User: The target is a helicase-associated domain-containing protein from Sinomonas. Its mostly helical site mixes tryptophans with arginines, so a binder must cover greasy rings while accommodating positive charge. How does a nanobody manage both?

Target: MDEVMRQRMAREITGLPEPKQPEDQFARILHALADFHERHDRVPEWNAEEASESWLGAWLEAQRAAERSGTLPESRSRMIEEILGAHWA

Starting nanobody: QVQLQESGGGLVQPGGSLTLSCAASGYSEDTVFEGWFRQAPGKENEGVAAIINDDGAITYADSVKGRFTISRDNAKDTVYLRMNSLKPEDTAIYYCASFELSDSGVLSTAYWGQGTQVTVSS

Predicted structure:
């Protein structure tokens, strides 16, 4: 992400009086997932040796559990599917 | 800066129960993960239970599902791990952990407590 784009995004966010915690967090974690997948060509593992991979794996497992139980919002399901493919859950 | 302190470990008989606490300070809007890891003698760390900060979603390791419950008291910034039906293989040092995500969405600083010993033995 270049500096101009980062500054523009920061200005847009700071123009709002309160943080958008749920949607902001999902988007930020989804970006981390996409980056991991692009770099490693695999999904992160919950019990990986590196803690940086382990938490992302835990996050993904929580999304899988929600998808299987029918509680994951369809918009979130589609965004993960676009990164990982149709059999991600 | 995040500081974590575990408490509640101890010796318990098989089938017993124990509740661990993790008191936190210094959490920020960048905190994305709060949870528990454990390390048994001679083994690598393994994830036990986690609360994901985007919507409060919870995940458990397969080995503890149905026996352990993680919860959070937001007013006290404290995470709990209720452990029921304890087995000798649950014997380990239990660590509270939290992770922060950078502004760019790339990783993140991990914070760890000092650990609390849980021993399950008859």
């Amino acid at each position: 992400m270049d500096e101009v784009m980062r500054q523009r995004m920061a200005r847009e966010i700071t123009g709002l009086p309160e943080p958008k915690q749920p949607e902001d967090q999902f988007a930020r974690i989804l970006h981390a997932l996409a980056d991991f997948h692009e770099r490693h060509d695999r999904v992160p593992e919950w019990n990986a040796e590196e803690a940086s991979e382990s938490w992302l794996g835990a996050w993904l497992e929580a999304q899988r559990a929600a998808e299987r139980s029918g509680t994951l919002p369809e918009s979130r399901s589609r965004m993960i599917e676009e990164i990982l493919g149709a059999h991600w859950a | 800066q995040v500081q974590l302190q575990e408490s509640g470990g101890g010796l318990v008989q098989p089938g017993g129960s124990l509740t661990l606490s993790c008191a936190a300070s210094g959490y920020s809007e960048d905190t994305v993960f709060e949870g528990w890891f454990r390390q048994a003698p001679g083994k690598e760390n393994e994830g036990v239970a986690a609360i994901i900060n985007d919507d409060g979603a919870i995940t458990y390791a397969d080995s503890v599902k149905g026996r352990f419950t993680i919860s959070r008291d937001n007013a006290k910034d404290t995470v709990y791990l209720r452990m029921n039906s304890l087995k000798p293989e649950d014997t380990a040092i239990y660590y509270c952990a939290s992770f922060e995500l950078s502004d760019s969405g790339v990783l993140s600083t991990a914070y760890w407590g000092q650990g609390t010993q849980v021993t399950v033995s008859s």

Advisor: Binder V32, F33, I52, F99 and L101 cover a patch formed by target I29, W55 and W59. Binder D30 pairs with target R28, and binder D54 and D55 with target R76. All structures and binding effects here, however plausible, are computed rather than measured.

User: The starting design is the first parent. Its D54 touches target Q25 and R76, its T59 rests on target W46 and A58, and its S102 backbone bonds to target R28. Would a D54I, T59M, S102Y variant lose grip?

Advisor: No, the predicted grip is about the same, so the parent stays. I54 meets target Q25 and F26, M59 meets target W46 and E61, and Y102 has no steady partner. New packing may offset the lost polar bonds.

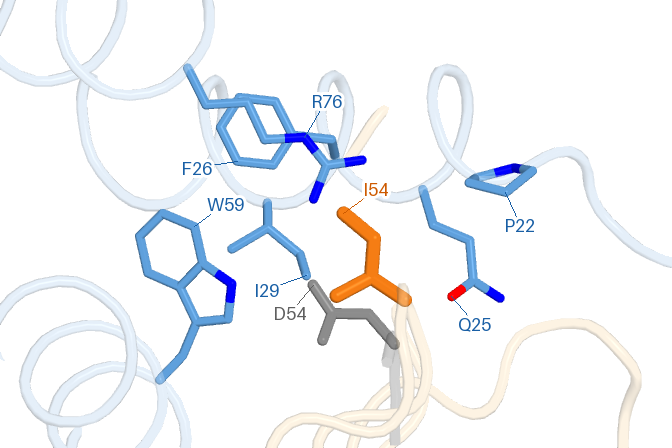
D54I near target Q25, F26 and R76, with the old side chain gray, the new one orange and target residues blue. In every panel, a dashed line is a polar contact in that particular model; the description keeps to bonds found in a majority of the models.

User: Binder I52 touches target W59, binder L101 touches target R28, I29 and W55, and binder G105 grazes target R28, H31 and A32. Would I52V, L101I and G105T help or hurt?

Advisor: Neither, really, in the prediction, and none is kept. V52 retains target W59, I101 loses target I29, and T105 makes no lasting contact. Binder V106 and S108 pick up target A32 and W55 respectively, perhaps compensating.

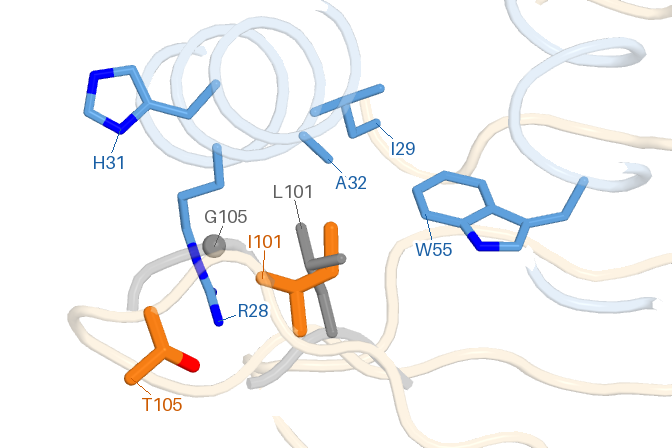
L101I and G105T near target R28, I29, H31, A32 and W55.

User: Binder V32 sits against target I29 and W55. Assume V32Y is introduced. Is binding predicted to drop?

Advisor: Yes, sharply, so the parent stays. The variant cannot be placed on the target with confidence, leaving its contacts unknown. Tyrosine may simply be too large for this CDR1 position.

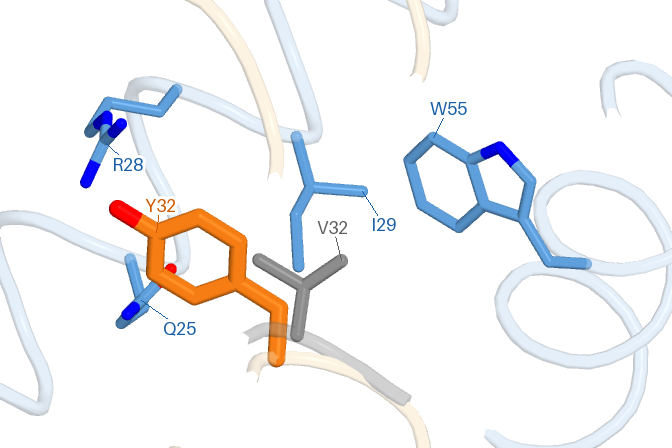
V32Y laid onto the parent's pose, near target Q25, R28, I29 and W55.

User: What would you expect from I52V alone, at the CDR2 contact with target W59?

Advisor: Probably no real change in binding, and the parent stays. V52 still touches target W59, and binder V32 gains target Q25. Isoleucine's extra carbon seems dispensable.

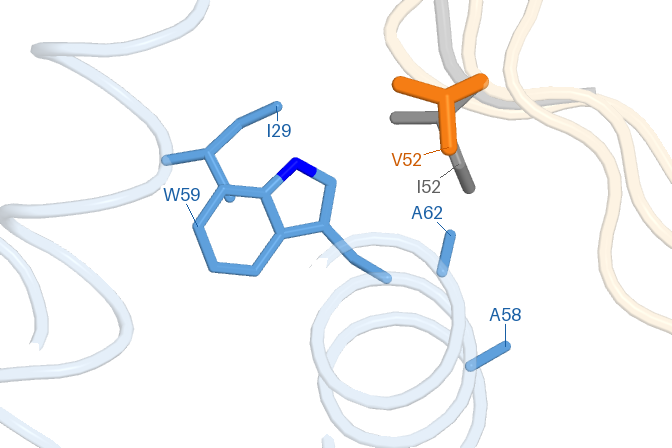
I52V near target I29, A58, W59 and A62.

User: Binder D54 pairs with target R76, binder F99 covers target A51 and W55, and binder G105 skims the surface. In the model, does a step combining D54N, F99T and G105D tighten or loosen the complex?

Advisor: Neither; modelled binding is about level, and the parent stays. N54 loses the salt bridge, T99 hydrogen-bonds to target W55, and D105 pairs with target R28 while bonding to target H31 and A32. Binder L101 loses its bond to target R28, so gains and losses may cancel.

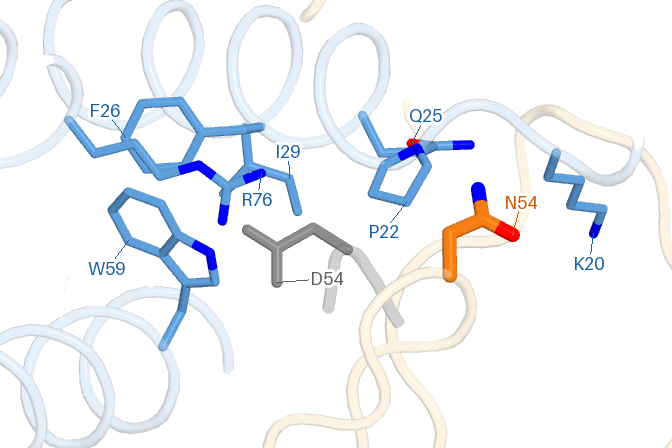
D54N near target Q25, F26 and R76.

User: Binder A110, in CDR3, has no steady target contact. Would A110D likely compromise the hold?

Advisor: Unlikely; the hold is predicted to tighten, and this becomes the parent. D110 has no steady partner either, and binder D30 and D55 lose their salt bridges to target R28 and R76. The contacts do not explain the gain.

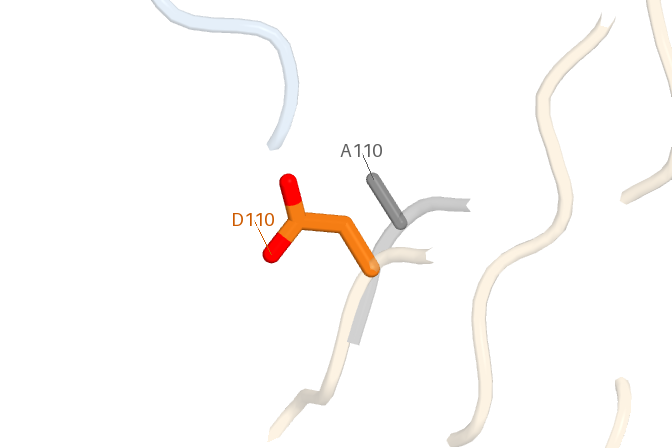
A110D, with no target residue close enough to draw.

User: Binder F33 and F99 both touch target W55, the latter also target A51, while binder G105 brushes target R28, H31 and A32. Would an F33Y, F99M, G105L variant lose grip?

Advisor: Yes, its predicted grip loosens, so the edits are dropped. Y33 bonds to the backbone of target W55, M99 keeps target W55 but loses A51, and L105 lies against target R28 and H31. Burying a hydroxyl could be costly, but no single edit can be blamed.

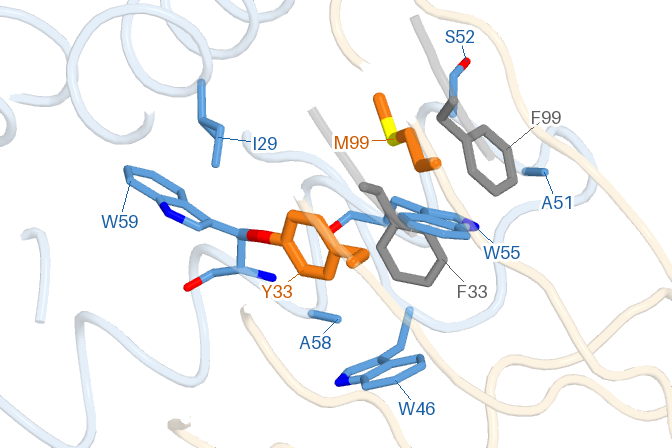
F33Y and F99M near target A51, W55 and W59.

User: Binder D103, in CDR3, forms a salt bridge with target K20. Would D103S help or hurt?

Advisor: It is predicted to help greatly, and joins A110D in the parent. S103 only grazes target R28, but binder D30 regains its salt bridge to that arginine, and binder E29 and V32 engage target Q25. Removing the pull toward target K20 may let CDR1 settle better.

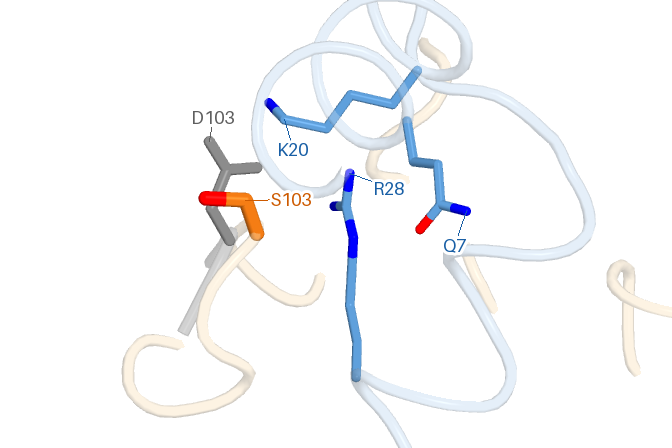
D103S near target Q7, K20 and R28.

User: Binder V32 now rests on target Q25 and I29. Assuming V32Q, is binding predicted to drop?

Advisor: Yes, steeply, and the parent stays. Q32 only skims target Q25, R28 and I29, and binder T31 loses its backbone bond to target Q25. Together with V32Y, this suggests a need for a compact, nonpolar side chain.

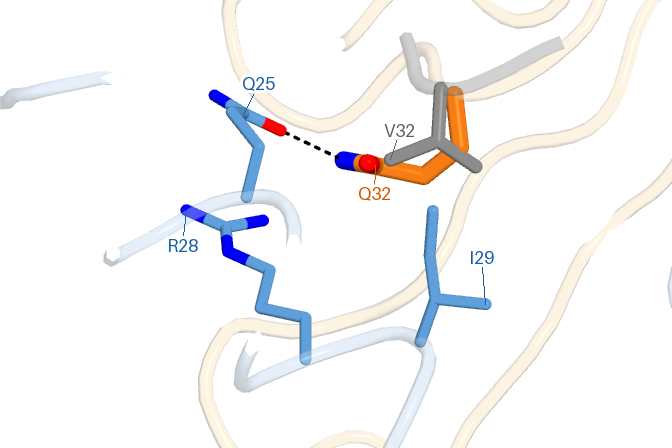
V32Q near target Q25, R28 and I29.

User: Binder I52 touches target W59, binder N53 grazes target Q25, and the binder's S104 backbone bonds to target H31. What would you expect from I52Y, N53R and S104Y?

Advisor: Much weaker predicted binding, so none is kept. Y52 contacts target I29 and W59, R53 finds no steady partner, and Y104 lies on target E12. Binder V32 loses target I29, possibly crowded out by Y52, though the edits are not separated.

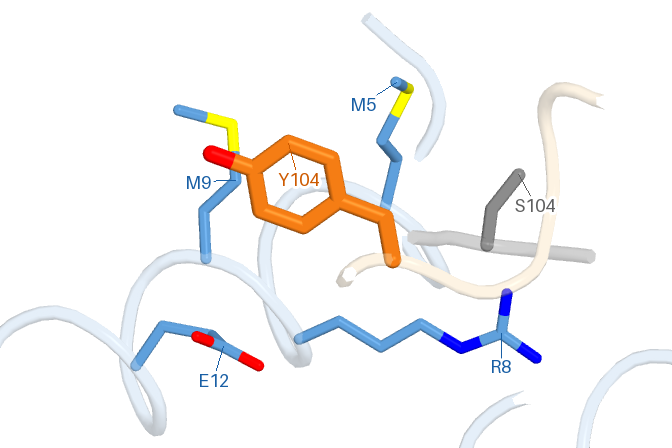
S104Y near target M5, R8, M9 and E12.

User: Binder I58, in CDR2, makes no lasting target contact. Does I58T tighten or loosen the modelled complex?

Advisor: It loosens the modelled complex, and the parent stays. T58 just brushes target A62, while binder V32 loses target I29 and binder T59 loses its bond to the backbone of target A58. The effect may be indirect, through a shifted loop.

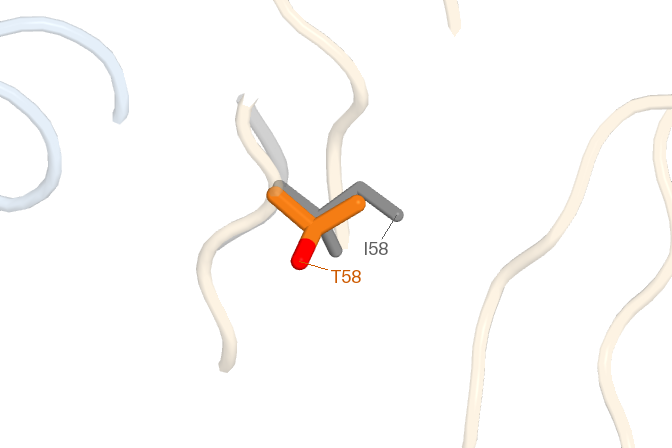
I58T, with no target residue near enough to draw.

User: Binder F33 touches target I29, W55 and W59, binder A50 touches target W46 and W55, and binder S103 grazes target R28. Would F33W, A50I and S103Q likely compromise the hold?

Advisor: Yes, severely in the prediction, so they are dropped. W33 retains only target W55, I50 keeps both its tryptophans, and Q103 leans on target R28. Enlarging two residues beside target W55 may overfill that space.

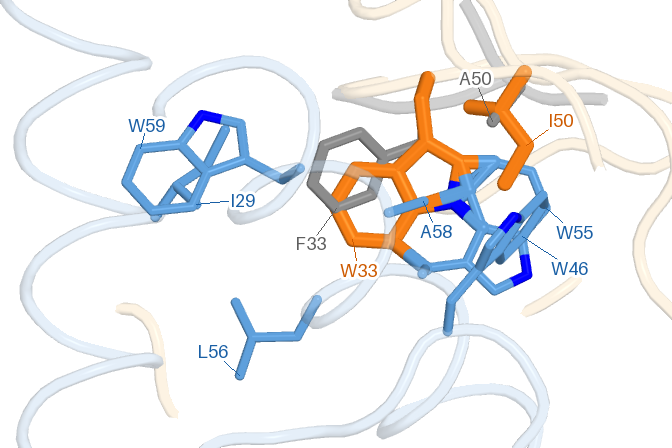
A50I and F33W near target I29, W46, W55 and W59.

User: Binder F33 has those same contacts, binder I52 touches target W59, and binder F99 touches target S52 and W55. Would an F33L, I52V, F99Y variant lose grip?

Advisor: No, its predicted grip tightens, and all three enter the parent. L33 covers target W55 and W59, while V52 and Y99 keep their predecessors' partners. Binder D55 regains target R76, and the binder's G47 backbone bonds to target N47. Smaller side chains may let the surfaces seat better, although I52V alone is neutral on the starting design and the credit belongs to the set.

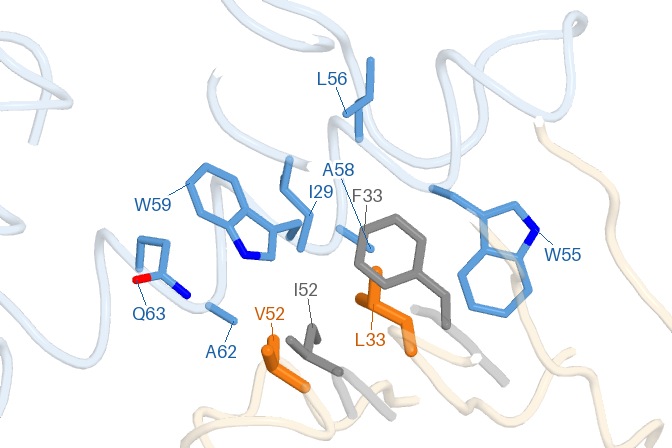
F33L and I52V near target I29, W55 and W59.

User: Binder Y99 lies against target S52 and W55. Would Y99W help or hurt?

Advisor: Neither, by the prediction, so Y99 stays. W99 keeps both partners and adds target L56. There seems to be room for a larger ring, but little reward.

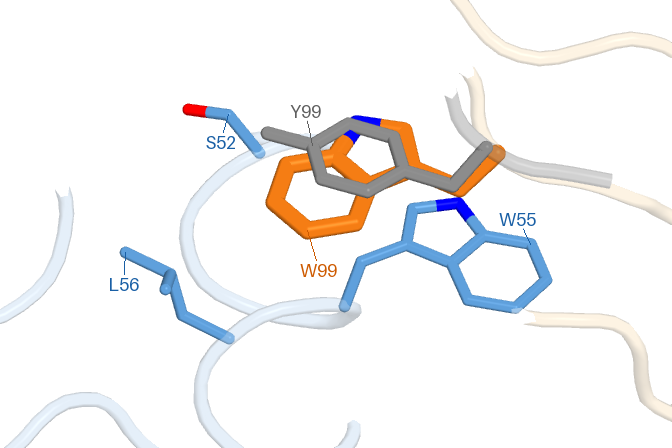
Y99W near target S52, W55 and L56.

User: Binder G105 still skims target R28, H31 and A32. Assume G105E is introduced. Is binding predicted to drop?

Advisor: No, it is predicted to stay level, and the parent stays. E105 rests on target R28 and H31 and hydrogen-bonds to the histidine. The cost of taking water from the carboxylate may cancel that gain.

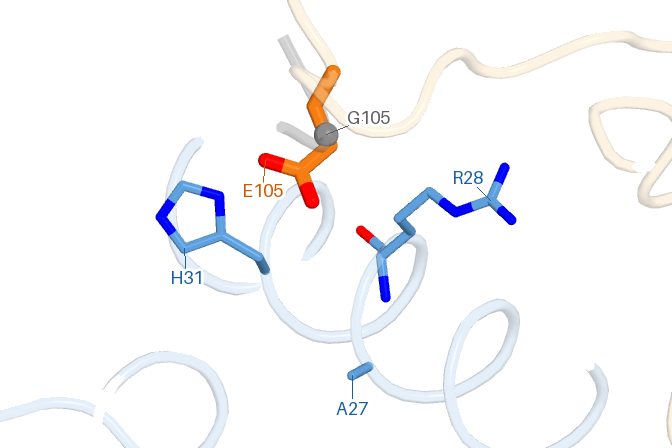
G105E near target A27, R28 and H31.

User: In this parent, binder I58 grazes target A62 and A65. What would you expect I58T to do here?

Advisor: Probably nothing to predicted binding, and it is not kept. T58 grazes the same alanines. Since this edit hurts an earlier parent, its cost apparently depends on the surrounding residues.

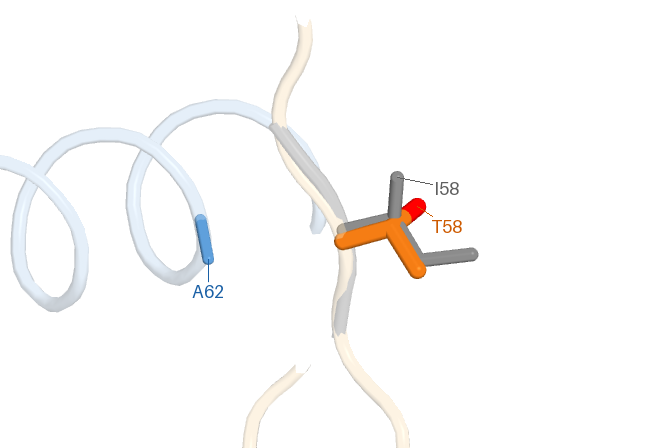
I58T near target A62.

User: Binder S103 only brushes target R28. In the model, does S103V tighten or loosen the complex?

Advisor: Neither; modelled binding is about unchanged, so S103 stays. V103 brushes the same arginine. The benefit of D103S therefore probably comes from removing aspartate more than from adding a hydroxyl.

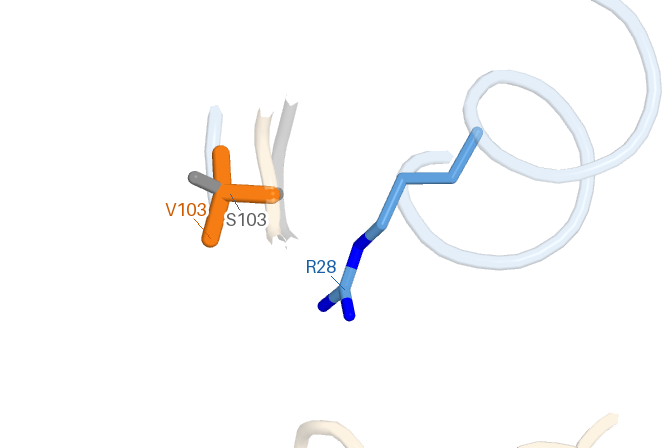
S103V near target R28.

User: Binder D54 touches target Q25, bonds to the backbone of target F26 and pairs with target R76. Binder Y99 covers target S52 and W55, and binder V106 grazes target H31. Would D54H, Y99K and V106N likely compromise the hold?

Advisor: Yes, the predicted loss is large, and the parent stays. H54 hydrogen-bonds to target W59 and R76 without a salt bridge, K99 keeps only target W55, and N106 has no steady partner. Binder D110 also loses target W55. Other neutral residues at binder position 54 are tolerated in earlier combinations, which casts suspicion on lysine beside the greasy patch, though no edit is isolated.

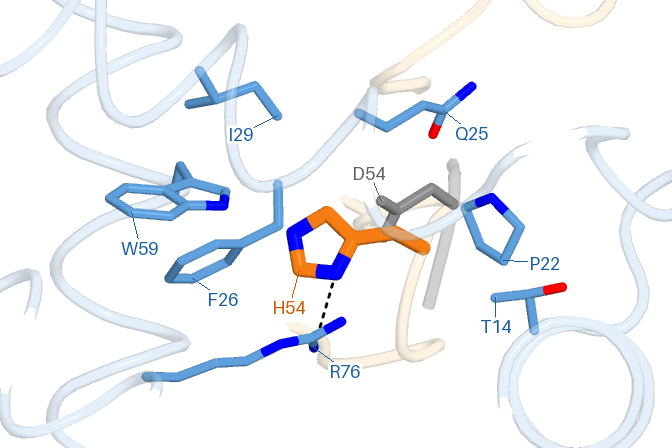
D54H near target Q25, F26, W59 and R76.

User: Which design is best overall, and what does this target want?

Advisor: The best carries F33L, I52V, F99Y, D103S and A110D. It is predicted to bind far better than the start, with a confidently modelled interface.

Final nanobody: QVQLQESGGGLVQPGGSLTLSCAASGYSEDTVLEGWFRQAPGKENEGVAAIVNDDGAITYADSVKGRFTISRDNAKDTVYLRMNSLKPEDTAIYYCASYELSSSGVLSTDYWGQGTQVTVSS

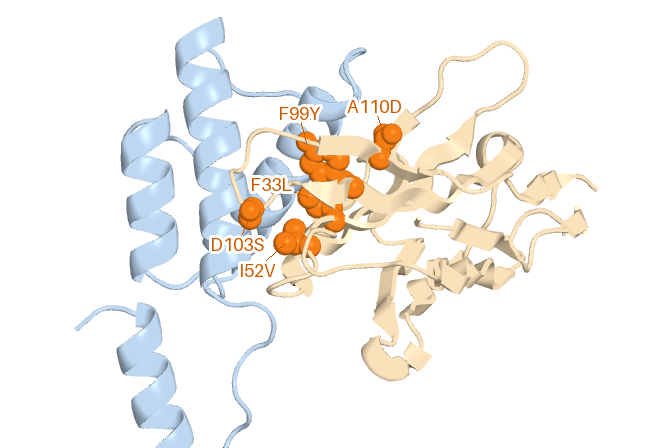
The whole final complex, target pale blue and binder pale orange, with side chains that differ from the start as orange spheres.

The predictions favor compact, nonpolar side chains at binder positions 32, 33 and 52, covering target I29, W55 and W59. Valine at 32 has the clearest support, since both replacements fare far worse. Binder F37, A97, Y99 and D110 surround target W55, with D110 hydrogen-bonding to it in this design, and tyrosine or tryptophan serves at 99. Binder L101 covers target R28 and I29, and binder T59 covers target W46 and A58.

Around that core, the favored design pairs binder D30 with target R28 and binder D54 and D55 with target R76, while the CDR1 backbone bonds to target Q25. Binder position 103 does best small and uncharged.

The predictions disfavor bulky or polar residues at binder position 32 and aspartate at 103. Less certainly, because those edits come in groups, they disfavor added bulk at 33, 50 and 52 and lysine at 99. Extra contacts alone, such as those from binder position 105, bring no predicted gain.